Designing a nanobody against a bacterial YdhG-like domain-containing protein

The target was a bacterial YdhG-like domain-containing protein: MPSDTSVDEALDRATGPRRGEVTELLELFEHVAQRPPVVWAERIVGFGQYAYAYDSGREGIAPEIAFASGSKHTLYLVEGFAERWPDLLERLGPHRTSSACLYLTRLSAVDQDVLRELLDRSLAVIRDVHGDGK

The starting nanobody, numbered sequentially along its chain, was: QLQLVETGGGLVKPGGSLRLSCVVSGFTISEDFMAWVRQAPGKELEWVSDIYQILETIYYADSVKGRFTISTDNAKNTLYLQMSSLKPEDTAVYYCARIRMIDGRELIYWGQGTQVTVSS

Folding the sequences together gives this model.
């Protein structure tokens, strides 16, 4: 859920060399999404918004793309992105993945063009499935 | 191999407490959407509670709010449901579930369930 925490407060959670990388992440995500940043859960810098519903009828909202920076950068992408684009991940550089998260220790250690392509593709899937949100 | 194994069910008197456990292997619960779902005899499935640690969200059905608490132990890859102030209408088979949302569609992986019976 969106929170009253400022973007600056959320970015200030980054530690070590990531403190020098958060502005670049912010600019990259804002450029890709073409949406202003909104802080979620007091720490996640999200861009755009979409609604989802379970088959049970339960509903929620989520950012279309987002990141959080602390002792690593966590990038929030479409569910199953690693199965969709394994070729991009092979070219990206050092990372770890989960079902919906891409983890980077250092932004400077990955291929920025590959990263941008991954974000573009993730966002396109979200917008195709859920429609172009705010 | 993905597995979800529920334990902790049993017979309990009204007003009593139980803690259900779901030990998971094949995926990491801190990175997935996890739920407790129950089915009372002759009834439809009812979503009891869920947790999505990625976005730090928790849900409870109105029928259990204030009485049930969902939690996790990420080191043990285990999901819990602490049930208190139990009522006869809480009698059901309780399932642990992993939910994925692929292209706007739910894909649900179920455990085998554990029976909870609340009776005098």
């Amino acid at each position: 859920m969106p929170s009253d925490t400022s973007v600056d407060e959320a970015l200030d959670r980054a530690t070590g060399p990531r403190r020098g990388e958060v502005t670049e992440l912010l600019e990259l995500f804002e450029h890709v999404a073409q949406r202003p940043p909104v802080v979620w859960a007091e720490r996640i810098v999200g861009f755009g918004q979409y609604a989802y519903a379970y088959d049970s009828g339960r509903e929620g909202i989520a950012p279309e793309i987002a990141f959080a920076s602390g002792s690593k950068h966590t990038l929030y992408l479409v569910e199953g992105f690693a199965e969709r684009w394994p070729d991009l991940l092979e070219r990206l550089g050092p990372h770890r993945t989960s079902s919906a998260c891409l983890y980077l220790t250092r932004l400077s250690a990955v291929d920025q063009d590959v990263l941008r392509e991954l974000l573009d593709r993730s966002l396109a899937v979200i917008r195709d499935v859920h429609g172009d949100g705010k | 191999q993905l597995q979800l194994v529920e334990t902790g069910g049993g017979l309990v008197k009204p007003g009593g407490s139980l803690r259900l456990s779901c030990v998971v292997s094949g995926f990491t619960i801190s990175e997935d959407f996890m739920a407790w779902v129950r089915q009372a005899p002759g009834k439809e499935l009812e979503w009891v509670s869920d947790i999505y640690q990625i976005l730090e969200t928790i849900y409870y059905a109105d029928s259990v709010k204030g009485r049930f608490t969902i939690s996790t132990d990420n080191a043990k890859n285990t999901l819990y449901l602490q049930m208190s102030s139990l009522k006869p209408e809480d009698t059901a088979v309780y399932y642990c579930a992993r939910i994925r949302m692929i292209d706007g569609r739910e894909l649900i992986y179920w455990g085998q369930g554990t029976q909870v019976t609340v009776s005098s």

All structures and binding changes described here were predicted computationally, not observed in experiments.

The first variant carried E31L+D50M+I99V, and predicted binding declined. In the starting design, which served as the baseline, E31 in CDR1 hydrogen-bonded to target Y103, D50 in CDR2 formed a salt bridge with target R58, and I99 in CDR3 lay against target Y54. The variant could not be placed reliably. Losing two polar interactions was a plausible cause, though no single mutation could be blamed.

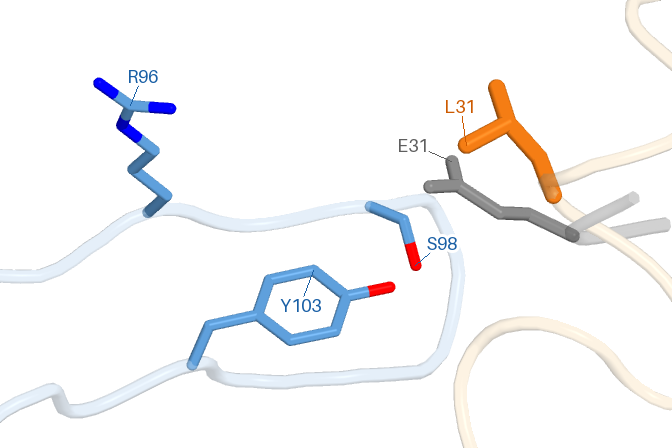
E31L, with the old side chain in gray, the new one in orange, and target R96, S98 and Y103 in blue. These views use one predicted model apiece and draw its polar contacts as dashes; the text goes by what most predictions agree on, which may be fewer bonds.

With E56Q+R98H+E106I, the complex was predicted to be looser than the baseline. Binder E56 had paired with target R43, R98 had only grazed target S99, and E106 had hydrogen-bonded to the backbone of target D55. No dependable binding mode emerged, but the new side chains could have kept neither the salt bridge nor that hydrogen bond.

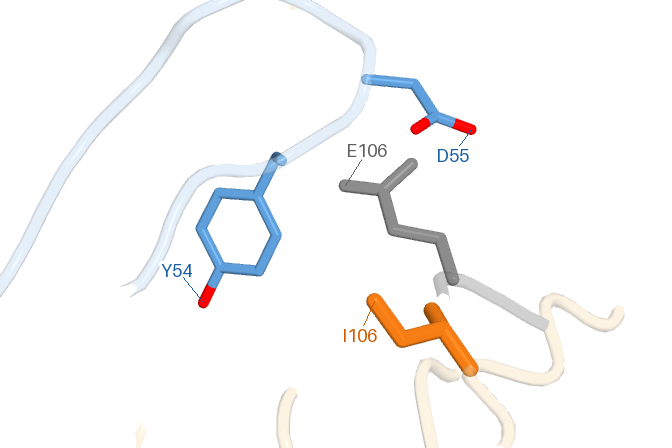
E106I, overlaid on the baseline pose, beside target Y54 and D55.

The D50G+L55Y+R100S variant bound more weakly in the model. It removed the salt bridges from binder D50 to target R58 and from binder R100 to target E79, and put a bulky ring where L55 had brushed target A41, I44 and A62. Its orientation was uncertain, so the ring's fit could not be judged.

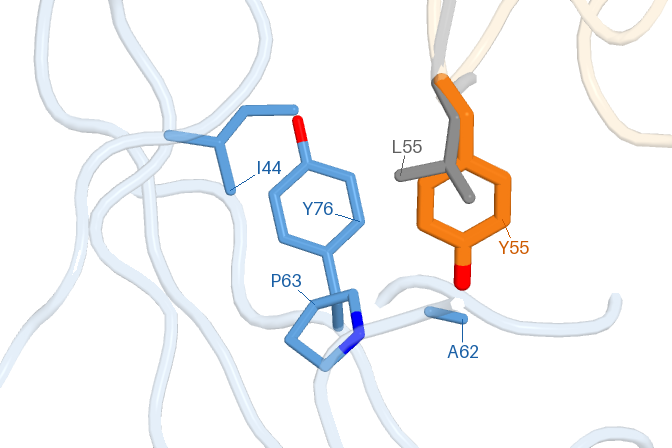
L55Y, overlaid on the baseline pose, among target I44, A62, P63 and Y76.

Adopting R100N alone was expected to weaken the hold on the target. The arginine had rested against target E79 and paired with its charge. The variant found no well-defined position, probably because the short, neutral asparagine could not replace that interaction.

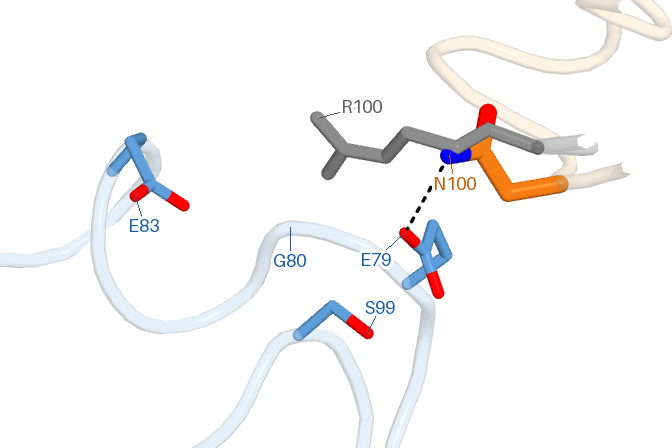
R100N near target E79, G80, E83 and S99.

The next mutation was Y59E in CDR2, and computed binding fell. The tyrosine had lain against target R58. Glutamate could in principle pair with an arginine, but no convincing complex formed, suggesting that the ring's broad surface mattered more than an opposite charge.

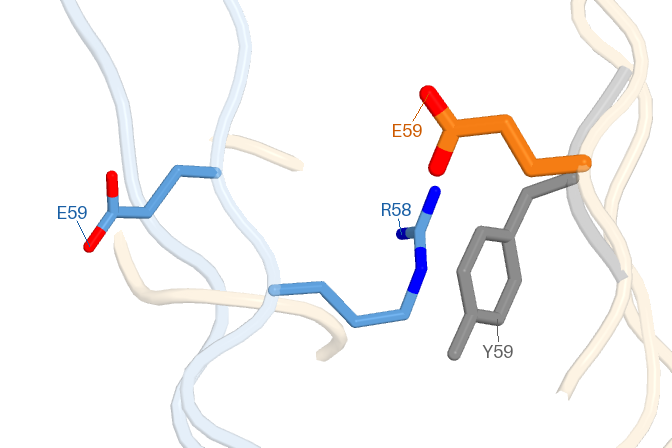
Binder Y59E, overlaid on the baseline pose, with the target's R58 and E59.

The complex bearing Y59D was also modelled as looser. Aspartate offered target R58 the same charge on a shorter arm, and the geometry again remained unresolved. The likely common problem was the missing aromatic ring.

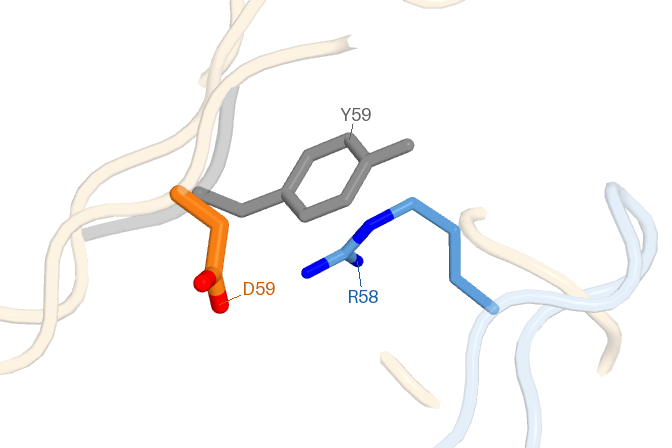
Y59D, overlaid on the baseline pose, beside target R58.

The E56L+M101I+E106Q variant was predicted to bind more strongly and became the baseline. L56 gave up the salt bridge to target R43 but still touched target A41, and I101 kept the contact with target Y54. Q106 preserved the hydrogen bond to the backbone of target D55 while removing a negative charge beside that aspartate. Elsewhere, binder L55 gained a backbone hydrogen bond with target M1, E31 traded packing for a hydrogen bond at target S98, and I54 lost touch with target C101. Relief of repulsion was an attractive explanation, although this variant did not isolate it.

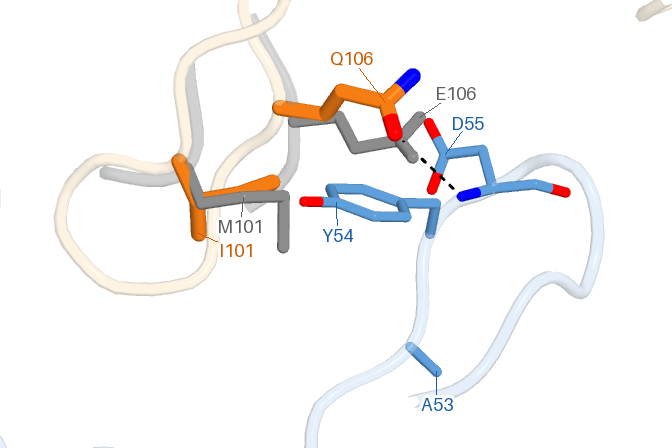
E106Q and M101I with target A53, Y54 and D55.

Adding Y59E to this baseline was expected to loosen the grip greatly. With the ring against target R58 gone, the nanobody again had no trustworthy placement. The mutations carried forward had apparently not made the tyrosine dispensable.

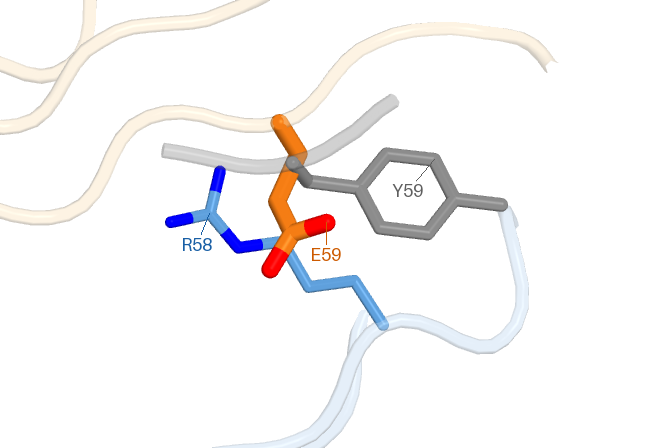
Y59E next to target R58.

The nanobody then received F33K+T57E, and predicted binding improved greatly, so both mutations were kept. F33 had contacted target Y54 and R58, whereas K33 lay along target Y52 and Y54 and formed a salt bridge with target E79. Lysine seemed well suited here, offering a hydrocarbon stem to the rings and a charged tip to the acid. Binder position 57 exchanged a contact with target M1 for a hydrogen bond to target Y52. Meanwhile, binder R100 moved its salt bridge from target E79 to E83 and hydrogen-bonded to target S99. Either mutation, or both, could have driven the gain.

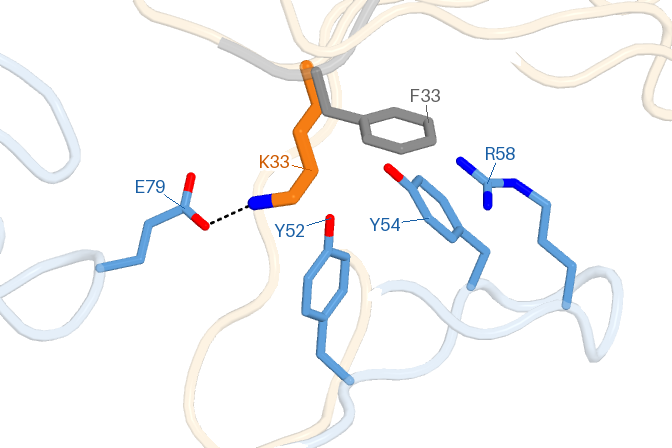
F33K among target Y52, Y54, R58 and E79.

With I54L+Y59M, the computed complex was looser than the new baseline. L54 kept the backbone hydrogen bond to target R43 and the contact with target Y76, and also reached target C101. M59 still leaned on target R58. These contacts did not explain the decline, although methionine may have matched the flat guanidinium group less well than tyrosine did.

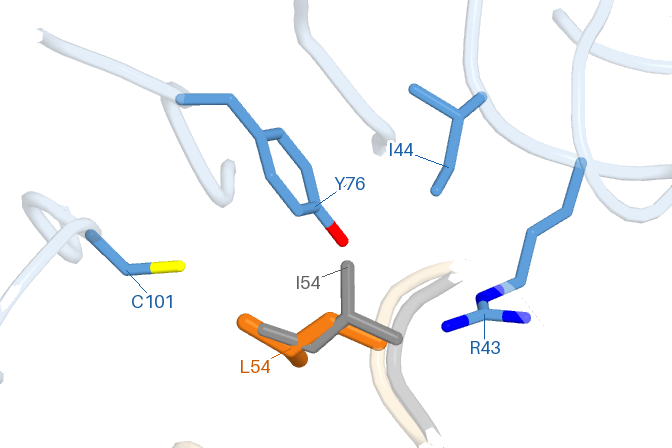
I54L with target R43, I44, Y76 and C101.

The K33R+Y59E+Q106I variant bound far more weakly in the prediction, with no settled orientation. It included the already unfavorable Y59E, removed the amide that hydrogen-bonded to target D55, and put a larger cation beside target Y52, Y54 and E79. It therefore said little about arginine at binder position 33 by itself.

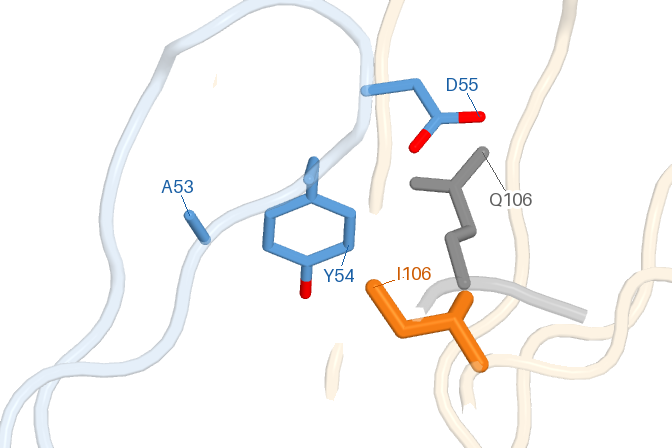
Q106I, overlaid on the baseline pose, near target A53, Y54 and D55.

Introducing Y52F+L55D+I102R was predicted to leave the target much more weakly held. Binder Y52 had only skimmed the target's own Y52, but L55 had nestled against target A62 and P63, and I102 against target E79. No reliable structure resulted. A charge on the nonpolar A62 and P63 patch was probably costly, and any attraction between R102 and target E79 did not rescue the combination.

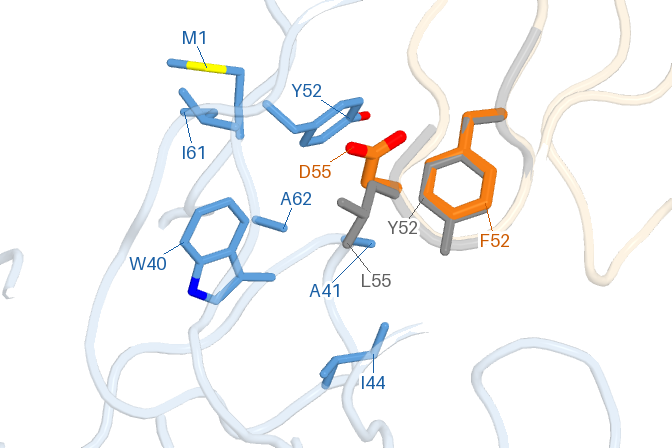
Binder L55D and Y52F, overlaid on the baseline pose, with target residues including Y52, I61 and A62.

The next change, I29V+L107Y, left computed binding about the same and was not kept. Neither position made a persistent contact with the target, before or after. Binder E57 picked up a hydrogen bond to the backbone of target I61, without evident benefit.

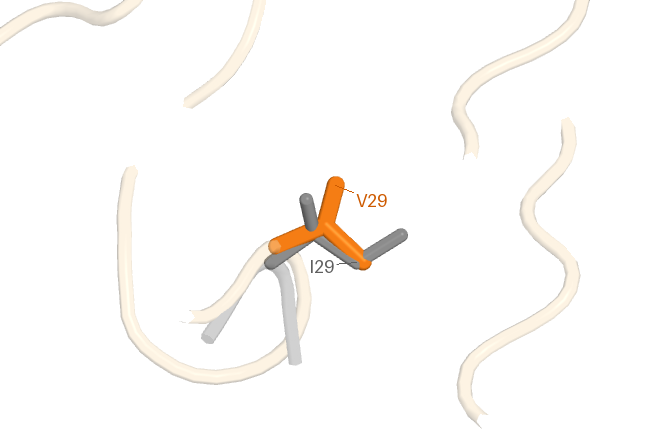
I29V, with no target residue close enough to draw.

With the reversion Q106E, the complex was predicted to be looser. Glutamate still touched target Y54 and D55 and kept the bond to the D55 backbone, but it lost the additional hydrogen bond to that aspartate and brought like charges together again. Among other shifts, the salt bridge from binder K33 to target E79 disappeared. This single mutation supported the idea that the site preferred a neutral amide to an acid.

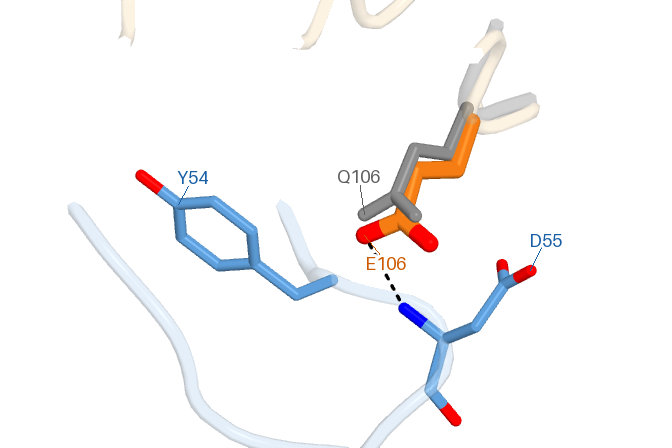
Q106E beside target Y54 and D55.

The I108T variant bound more strongly in the model and became the baseline. Neither side chain at this CDR3 position engaged the target consistently. Binder R100 no longer rested on target E79, and Q106 lost its contact with target Y54 and its side-chain bond to target D55. The contacts did not account for the improvement.

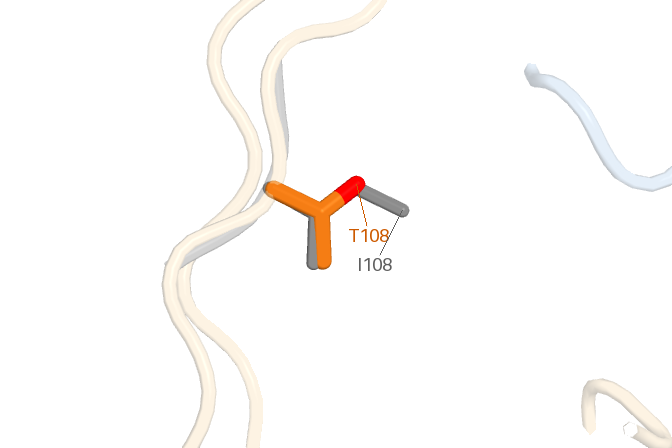
I108T, with no target residue near enough to show.

Adding K33F+Y59S+Q106R was expected to weaken the hold sharply. The mutations removed the charge paired with target E79, the ring against target R58 and the amide bonded to the backbone of target D55. The binding geometry was left uncertain, and a positive charge offered to D55 apparently could not offset the combined losses.

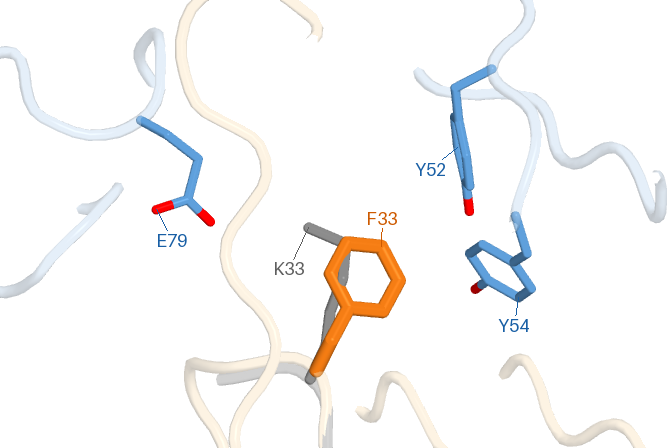
K33F with target Y52, Y54 and E79.

The best design overall carried F33K+E56L+T57E+M101I+E106Q+I108T. Its interface was modelled with confidence, and it was predicted to bind far better than the starting nanobody.

Its sequence was: QLQLVETGGGLVKPGGSLRLSCVVSGFTISEDKMAWVRQAPGKELEWVSDIYQILLEIYYADSVKGRFTISTDNAKNTLYLQMSSLKPEDTAVYYCARIRIIDGRQLTYWGQGTQVTVSS

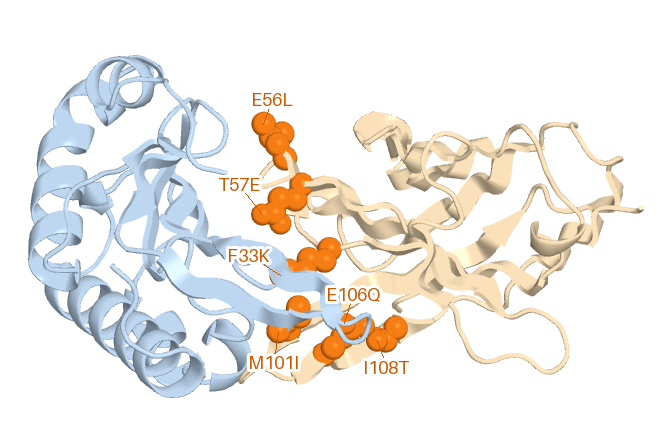
The final complex, with the target in pale blue, the binder in pale orange and the side chains that differ from the start as orange spheres.

Taken together, the predictions favored a binder that covered target Y52 and Y54 with hydrocarbon, supplied by I99, I101 and the stem of K33, and surrounded that patch with matched charges. Binder K33, D50, R100, D103 and E31 paired with target E79, R58, E83, R84 and R96, respectively. In CDR2, nonpolar I54, L55 and L56 met target Y76, A62 with P63, and A41, while E57 hydrogen-bonded to target Y52.

Single mutations gave the firmest preferences: tyrosine at binder position 59, arginine at 100, glutamine at 106 and, for unclear reasons, threonine at 108. The predictions argued against acids at 59 or 106 and, less directly, against a charge at 55 or removing the acid at 50. They particularly favored keeping the ring against target R58 over trading it for a possible salt bridge.